User: What is the target, and where does the antibody sit on it?

Target sequence: MYIKYKWLLTGIVATLVGVTGTSLTATASTWHKGTPSILRGKYYRTKIKYGYQKLPQFYYLHGTKHTVYLTPSQSDSTGGSSVYYKRSGKTYQLRMKGFMWQEYGLTYMKVKQLSSKKVSVNMNSSHWTMTRFYHFPKYHGKAVR

Starting Fv, heavy and light chains: VH: EVQLVESGGGLVQPGGSLRLSCAASGLDGMENPWRWVRQAPGKGLEWVSLISRPGFPLYADSVKGRFIISRHNSKNILYLQMNSLRAEDTAVYFCAREDSSGKGFVWGQGTAVTVSA VL: DIQLTQSPSFLSASVGDRVTITCRASQGINNLLAWYQQKPGRAPKLLIYAASNLLSGVPSRFSGSGSGTVFTLTISSLQPEDFATYYCQQRKSPSYTFGQGTKLEIK

A model of the two together, with the target as the first chain:
Amino acid sequence: MYIKYKWLLTGIVATLVGVTGTSLTATASTWHKGTPSILRGKYYRTKIKYGYQKLPQFYYLHGTKHTVYLTPSQSDSTGGSSVYYKRSGKTYQLRMKGFMWQEYGLTYMKVKQLSSKKVSVNMNSSHWTMTRFYHFPKYHGKAVR
Amino acid sequence: EVQLVESGGGLVQPGGSLRLSCAASGLDGMENPWRWVRQAPGKGLEWVSLISRPGFPLYADSVKGRFIISRHNSKNILYLQMNSLRAEDTAVYFCAREDSSGKGFVWGQGTAVTVSA
Amino acid sequence: DIQLTQSPSFLSASVGDRVTITCRASQGINNLLAWYQQKPGRAPKLLIYAASNLLSGVPSRFSGSGSGTVFTLTISSLQPEDFATYYCQQRKSPSYTFGQGTKLEIK
């Protein structure tokens, strides 16, 4: 049994099975090159849960100029490069070249700004509510103790 | 392309300790866990440990409680403190990390650890 | 951890032969499988990512296929430089465990 990774298998990793793109119906606006400003240089995370060996378990989202990372706290980054987006109000539809658990294909992510510090994220069949953060939580289970 | 270089291997007696280091030549792949993978003489590749970008470690059962992984992100260095060494820990130790493409591991050249009386 | 079993563990073949190596996962891993080549005294070298994608610079005689639990690596016309040990690696759980290896030797 893979107890250390169960939370990953029920989250991002489990949702990547055989699903291509969600929707292409938003065709009225031109795709803008790069990551939207609500993500660029900013970090958002889910609520922290403490699982195996009290390790902090959460997903976090951040963007660079052209890449969006969606990362489980105990694993590799997934997400996409070569990001383009369309905006409709407070909703951003992202299109990108997926990597890792996005199976290296055309990948879509919907980000809705809920407040100045909170976003809703949808990708494939998964949904997260994430809050802006500035510091990773500390791990107190250092092996040397 | 980022290069990884391991050091700190050597000959040690059972019950002894060694500290391995791995230096990266650039920042590509810093968002990913760094991993130690070992290979005993004539044997296959065995995952040993990882430490995620936030600093959260995971260990193979065979080394848990004896080995301590850590990373220094600003110096771009990975460490493995190996304590209570056993003969079965004899191996070449590779550090490995995904690059920004996420296609597979970038590997170091390996550093040899021999545990014998 | 997800276990990978390769078959055969050992393969003897001649230059020009077509060879196929199989990797079986203990649970479904989608296409999250990589193939590496390793020569003695060297670090492994990535050949195939995401089950079927050839890394740039790897000769086109290498190909990969499969999804779920069964995967294959094929070398269509074996060359002298292809004699090595081949490993599959699962990339679904973060341990990224390896198959036991397939040693390919010259007949």

Reply: It is a Secundilactobacillus protein containing a surface layer protein A domain. The site includes the target's S73 to S77 loop, aromatic residues such as F58, W101 and Y139, and an N-terminal helix. Numbering runs sequentially along each chain, without an antibody scheme. All structures and binding effects here come from prediction, not laboratory measurement.

User: Heavy-chain S52 hydrogen-bonds to the target's S73 backbone, and light-chain Y96 to target D76. Suppose the first round introduces heavy-chain S52->H + light-chain Y96->K. What happens to binding?

Reply: It is predicted to weaken sharply, and no reliable bound arrangement emerges. Histidine may crowd the loop, or lysine may fail to replace the tyrosine ring, but their effects cannot be separated.

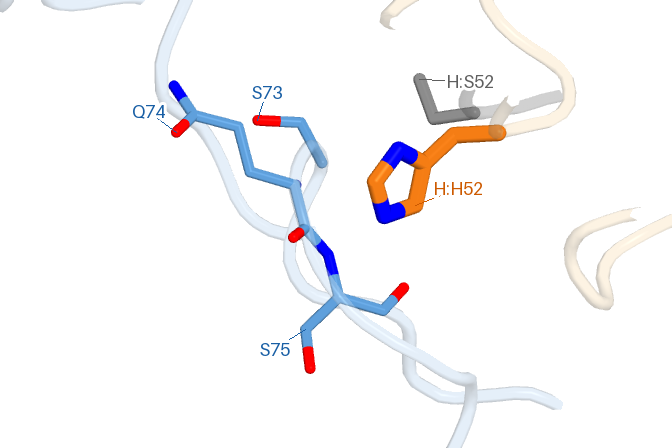
Heavy-chain S52->H beside target S73, Q74 and S75, with the old side chain gray, the new one orange and target residues blue. In every panel, a dashed line is a polar contact in that particular model; only those that persist from model to model count as bonds in the text.

User: Heavy-chain L58 rests against target Y5 and Y52. What happens if we go with L58->F?

Reply: Predicted binding gets much weaker, leaving the antibody's placement uncertain. A rigid ring may be too bulky here. The starting design remains the parent sequence.

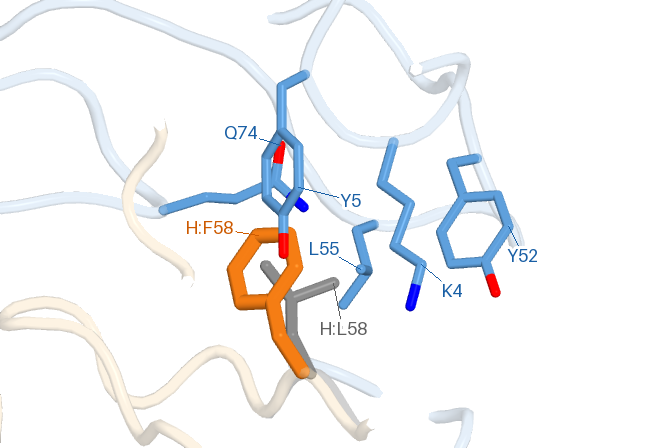
Heavy-chain L58->F overlaid near target Y5, Y52 and L55.

User: Neither heavy-chain S100 nor light-chain N53 consistently touches the target. Does heavy-chain S100->N + light-chain N53->R make a better or a worse binder?

Reply: A better one, by prediction, and both replacements enter the parent sequence. The antibody shifts: heavy-chain N100 meets target F99, and the unchanged heavy-chain R53 reaches target Y43. The new light-chain arginine finds no lasting partner. Asparagine's extra reach may help, but neither replacement can be credited alone.

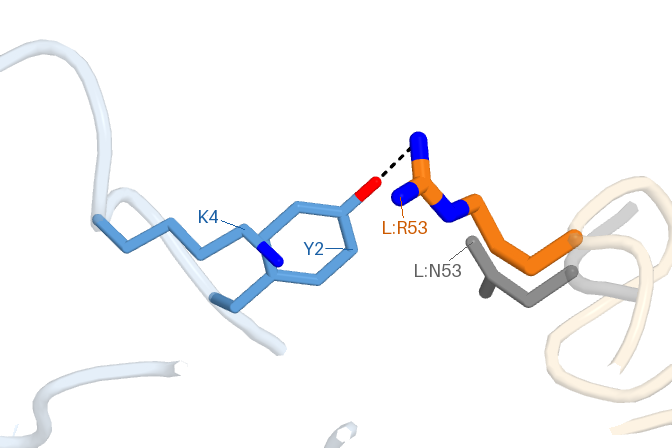
Light-chain N53->R with target Y2 and K4.

User: Heavy-chain F56 nestles among target P56, F58, S73, Q74, P137 and Y139, while heavy-chain E98 grazes target D76. Would you expect F56->H + E98->K to help engagement?

Reply: No, it is expected to hinder it greatly. Histidine hydrogen-bonds to target Q74 and the P137 backbone but loses F58 and S73, while lysine lies against target D76. Lost packing may outweigh the polar gains, though either replacement could be responsible.

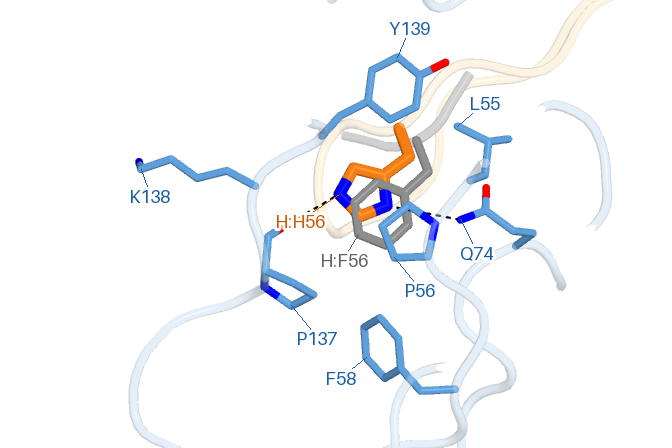
Heavy-chain F56->H among target P56, F58, Q74, P137 and Y139.

User: Heavy-chain P33 sits against target S75 and D76, the aspartate that heavy-chain E98 brushes. Will the target be bound less tightly after P33->A + E98->P?

Reply: No, about equally tightly in the prediction, so the parent sequence stays. The alanine backbone hydrogen-bonds to target D76, which the new proline also touches. Contacts with target Y43 and F99 disappear, so gains and losses may cancel.

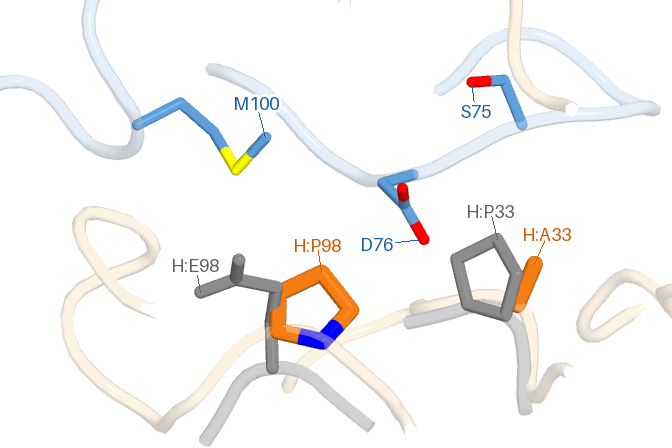
Heavy-chain P33->A + E98->P near target S75, D76 and M100.

User: Heavy-chain L50 only just reaches target Q74, and heavy-chain S101 has no regular partner. Rate L50->R + S101->Y: helps, hurts, or neutral?

Reply: It hurts predicted binding badly. Arginine hydrogen-bonds to the target's Q74 backbone and tyrosine meets target T67 and S81, but heavy-chain E31 loses target H62 and Y69. Accommodating the larger side chains may displace useful contacts.

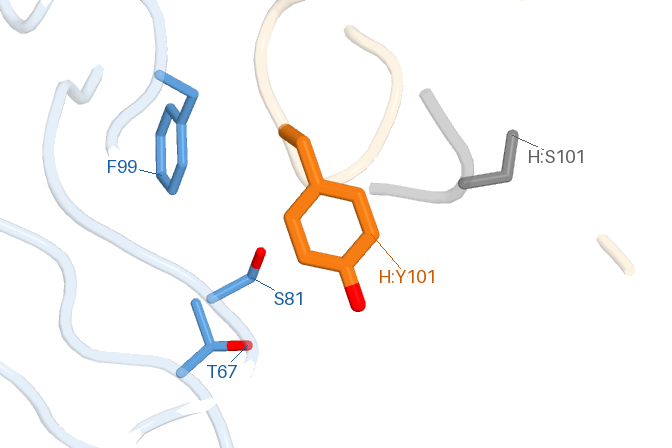
Heavy-chain S101->Y with target T67, S81 and F99.

User: Heavy-chain E31 hydrogen-bonds to target H62 and touches Y69, while light-chain R91 has no stable contact. Suppose we introduce heavy-chain E31->I + light-chain R91->Y. What happens?

Reply: Modelled binding weakens greatly. Tyrosine meets target W101, and isoleucine keeps target Y69 but cannot hydrogen-bond to H62. That polar loss is a plausible cause, although this round does not isolate it.

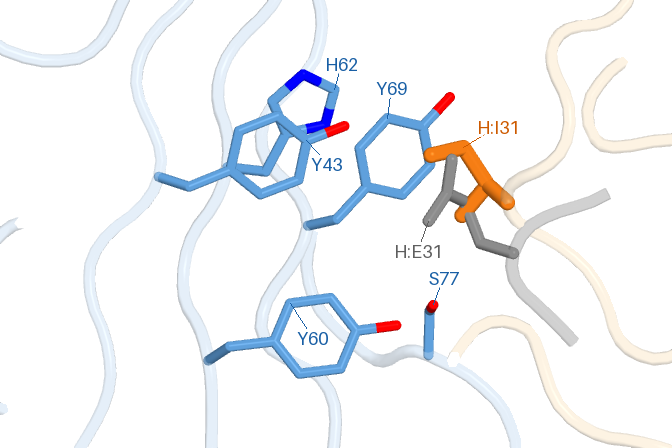
Heavy-chain E31->I near target Y43, Y60, H62 and Y69.

User: What if we go with heavy-chain E98->P alone, replacing the glutamate that skims target D76?

Reply: Predicted binding gets weaker. Proline touches target W101, while packing against target Y43 and F99 is lost. Since the earlier pair comes out level, heavy-chain P33->A may compensate there, perhaps through its backbone hydrogen bond.

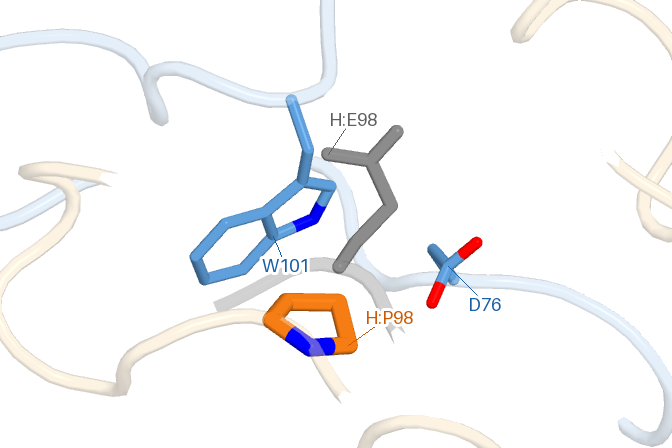
Heavy-chain E98->P beside target D76 and W101.

User: Heavy-chain R35 forms a salt bridge with target D76. Does R35->I make a better or a worse binder?

Reply: A far worse one is predicted, with no dependable placement on the target. Isoleucine is short and uncharged, so it probably leaves the aspartate without its countercharge.

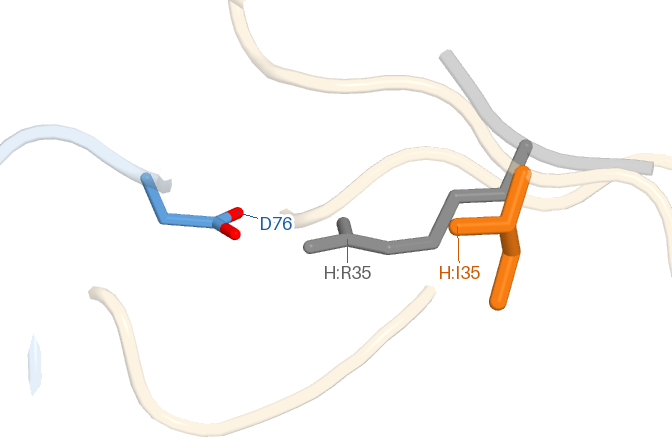
Heavy-chain R35->I overlaid beside target D76.

User: Heavy-chain F56 lies in the patch around target P56, F58 and Y139. Would you expect F56->K to help engagement?

Reply: No, it is expected to hinder it severely, and no clear binding geometry emerges. A flexible, charged side chain is probably a poor match for these proline and aromatic rings.

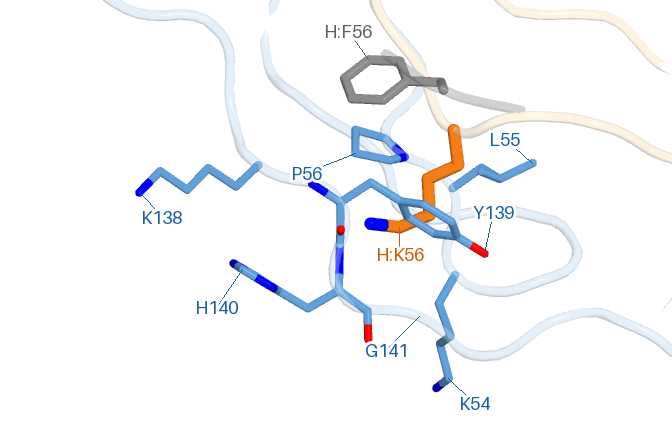
Heavy-chain F56->K overlaid near target L55, P56, K138 and Y139.

User: Heavy-chain P57 leans on target Y139. Will the target be bound less tightly after P57->L?

Reply: Yes, much less tightly, according to the prediction. Leucine makes no lasting contact, and neighboring heavy-chain F56 loses target S73 and Y139. Proline may hold the loop in a shape that presents that ring.

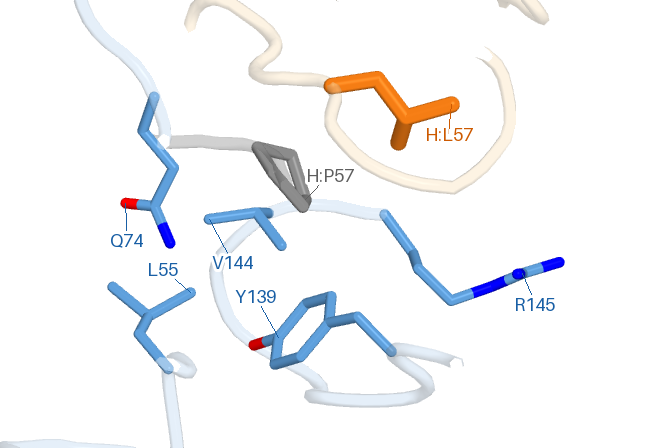
Heavy-chain P57->L with target L55, Q74 and Y139.

User: Heavy-chain R53 hydrogen-bonds to target Y43 and lies against both it and F136. Rate R53->S: helps, hurts, or neutral?

Reply: It hurts computed binding. Serine merely brushes target Y60, and seems too short to supply arginine's packing and hydrogen bond.

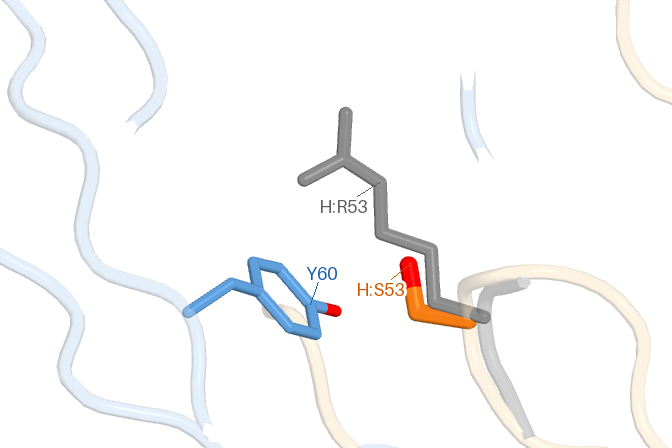
Heavy-chain R53->S beside target Y60.

User: Heavy-chain F56 touches target P137 and the surrounding patch without a hydrogen bond. Suppose we introduce F56->Y. What happens?

Reply: Binding is predicted to improve, and the replacement joins the parent sequence. Tyrosine keeps target P56, F58, S73 and Y139 and hydrogen-bonds to the P137 backbone. The antibody shifts, gaining contacts with target Y5, L8 and Y52. Histidine makes that backbone bond too, so the advantage probably lies in adding it while retaining a six-membered ring's packing.

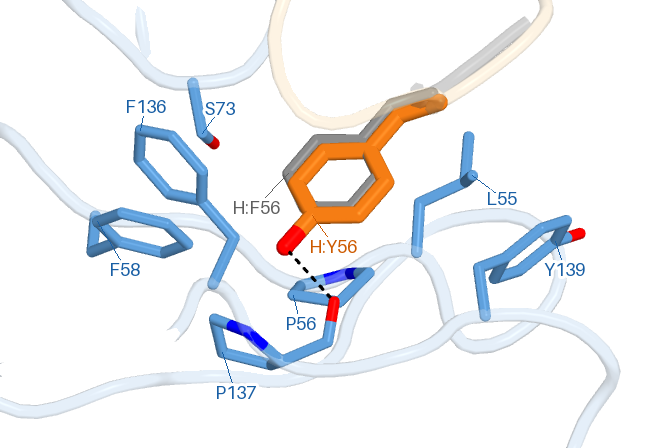
Heavy-chain F56->Y among target P56, F58, S73, P137 and Y139.

User: Heavy-chain E98 now lightly touches target D76 and W101. What happens if we go with E98->F?

Reply: Predicted binding gets weaker. Phenylalanine presses against target D76, M100 and W101, but light-chain S93 and P94 lose target Y5 and L8, respectively. The bulk may push the antibody out of a more favorable position.

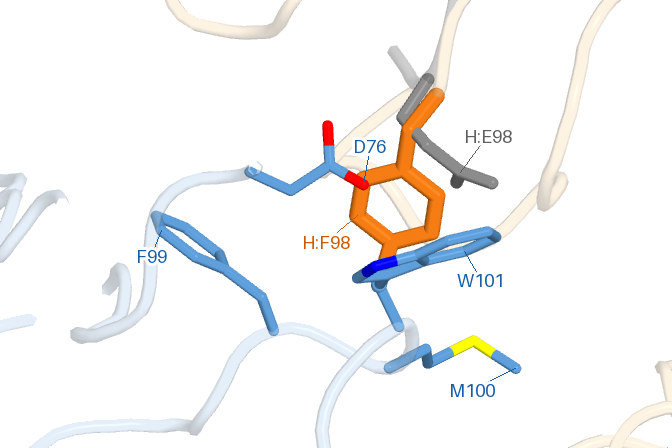
Heavy-chain E98->F near target D76, F99, M100 and W101.

User: Which design comes out best overall?

Reply: The best predicted binder carries heavy-chain F56->Y + heavy-chain S100->N + light-chain N53->R, and its interface is modelled with confidence.

Final sequence: VH: EVQLVESGGGLVQPGGSLRLSCAASGLDGMENPWRWVRQAPGKGLEWVSLISRPGYPLYADSVKGRFIISRHNSKNILYLQMNSLRAEDTAVYFCAREDNSGKGFVWGQGTAVTVSA VL: DIQLTQSPSFLSASVGDRVTITCRASQGINNLLAWYQQKPGRAPKLLIYAASRLLSGVPSRFSGSGSGTVFTLTISSLQPEDFATYYCQQRKSPSYTFGQGTKLEIK

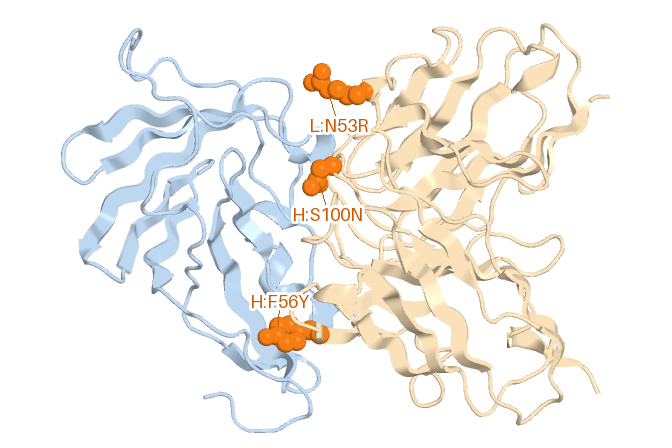
The whole final complex, with the target pale blue, the binder pale orange and side chains that differ from the start as orange spheres.

User: What does this target want from a binder?

Reply: The predictions favor a positive partner for target D76, supplied by heavy-chain R35, and an aromatic ring at heavy-chain position 56, with tyrosine the best tried. Nearby, they favor heavy-chain P57 for its apparent shaping role, moderately sized L58, and long, hydrogen-bonding R53 against target Y43.

Evidence from paired replacements is less specific. It supports keeping the hydrogen bonds of heavy-chain E31, heavy-chain S52 and light-chain Y96, and carrying heavy-chain N100 together with light-chain R53.

On the heavy chain, the predictions discourage removing the salt bridge, placing lysine at 56, and adding bulk at 58 or at 50 and 101 together. No replacement tried at 98 improves on glutamate, even with closer packing, so a new contact needs weighing against those lost elsewhere.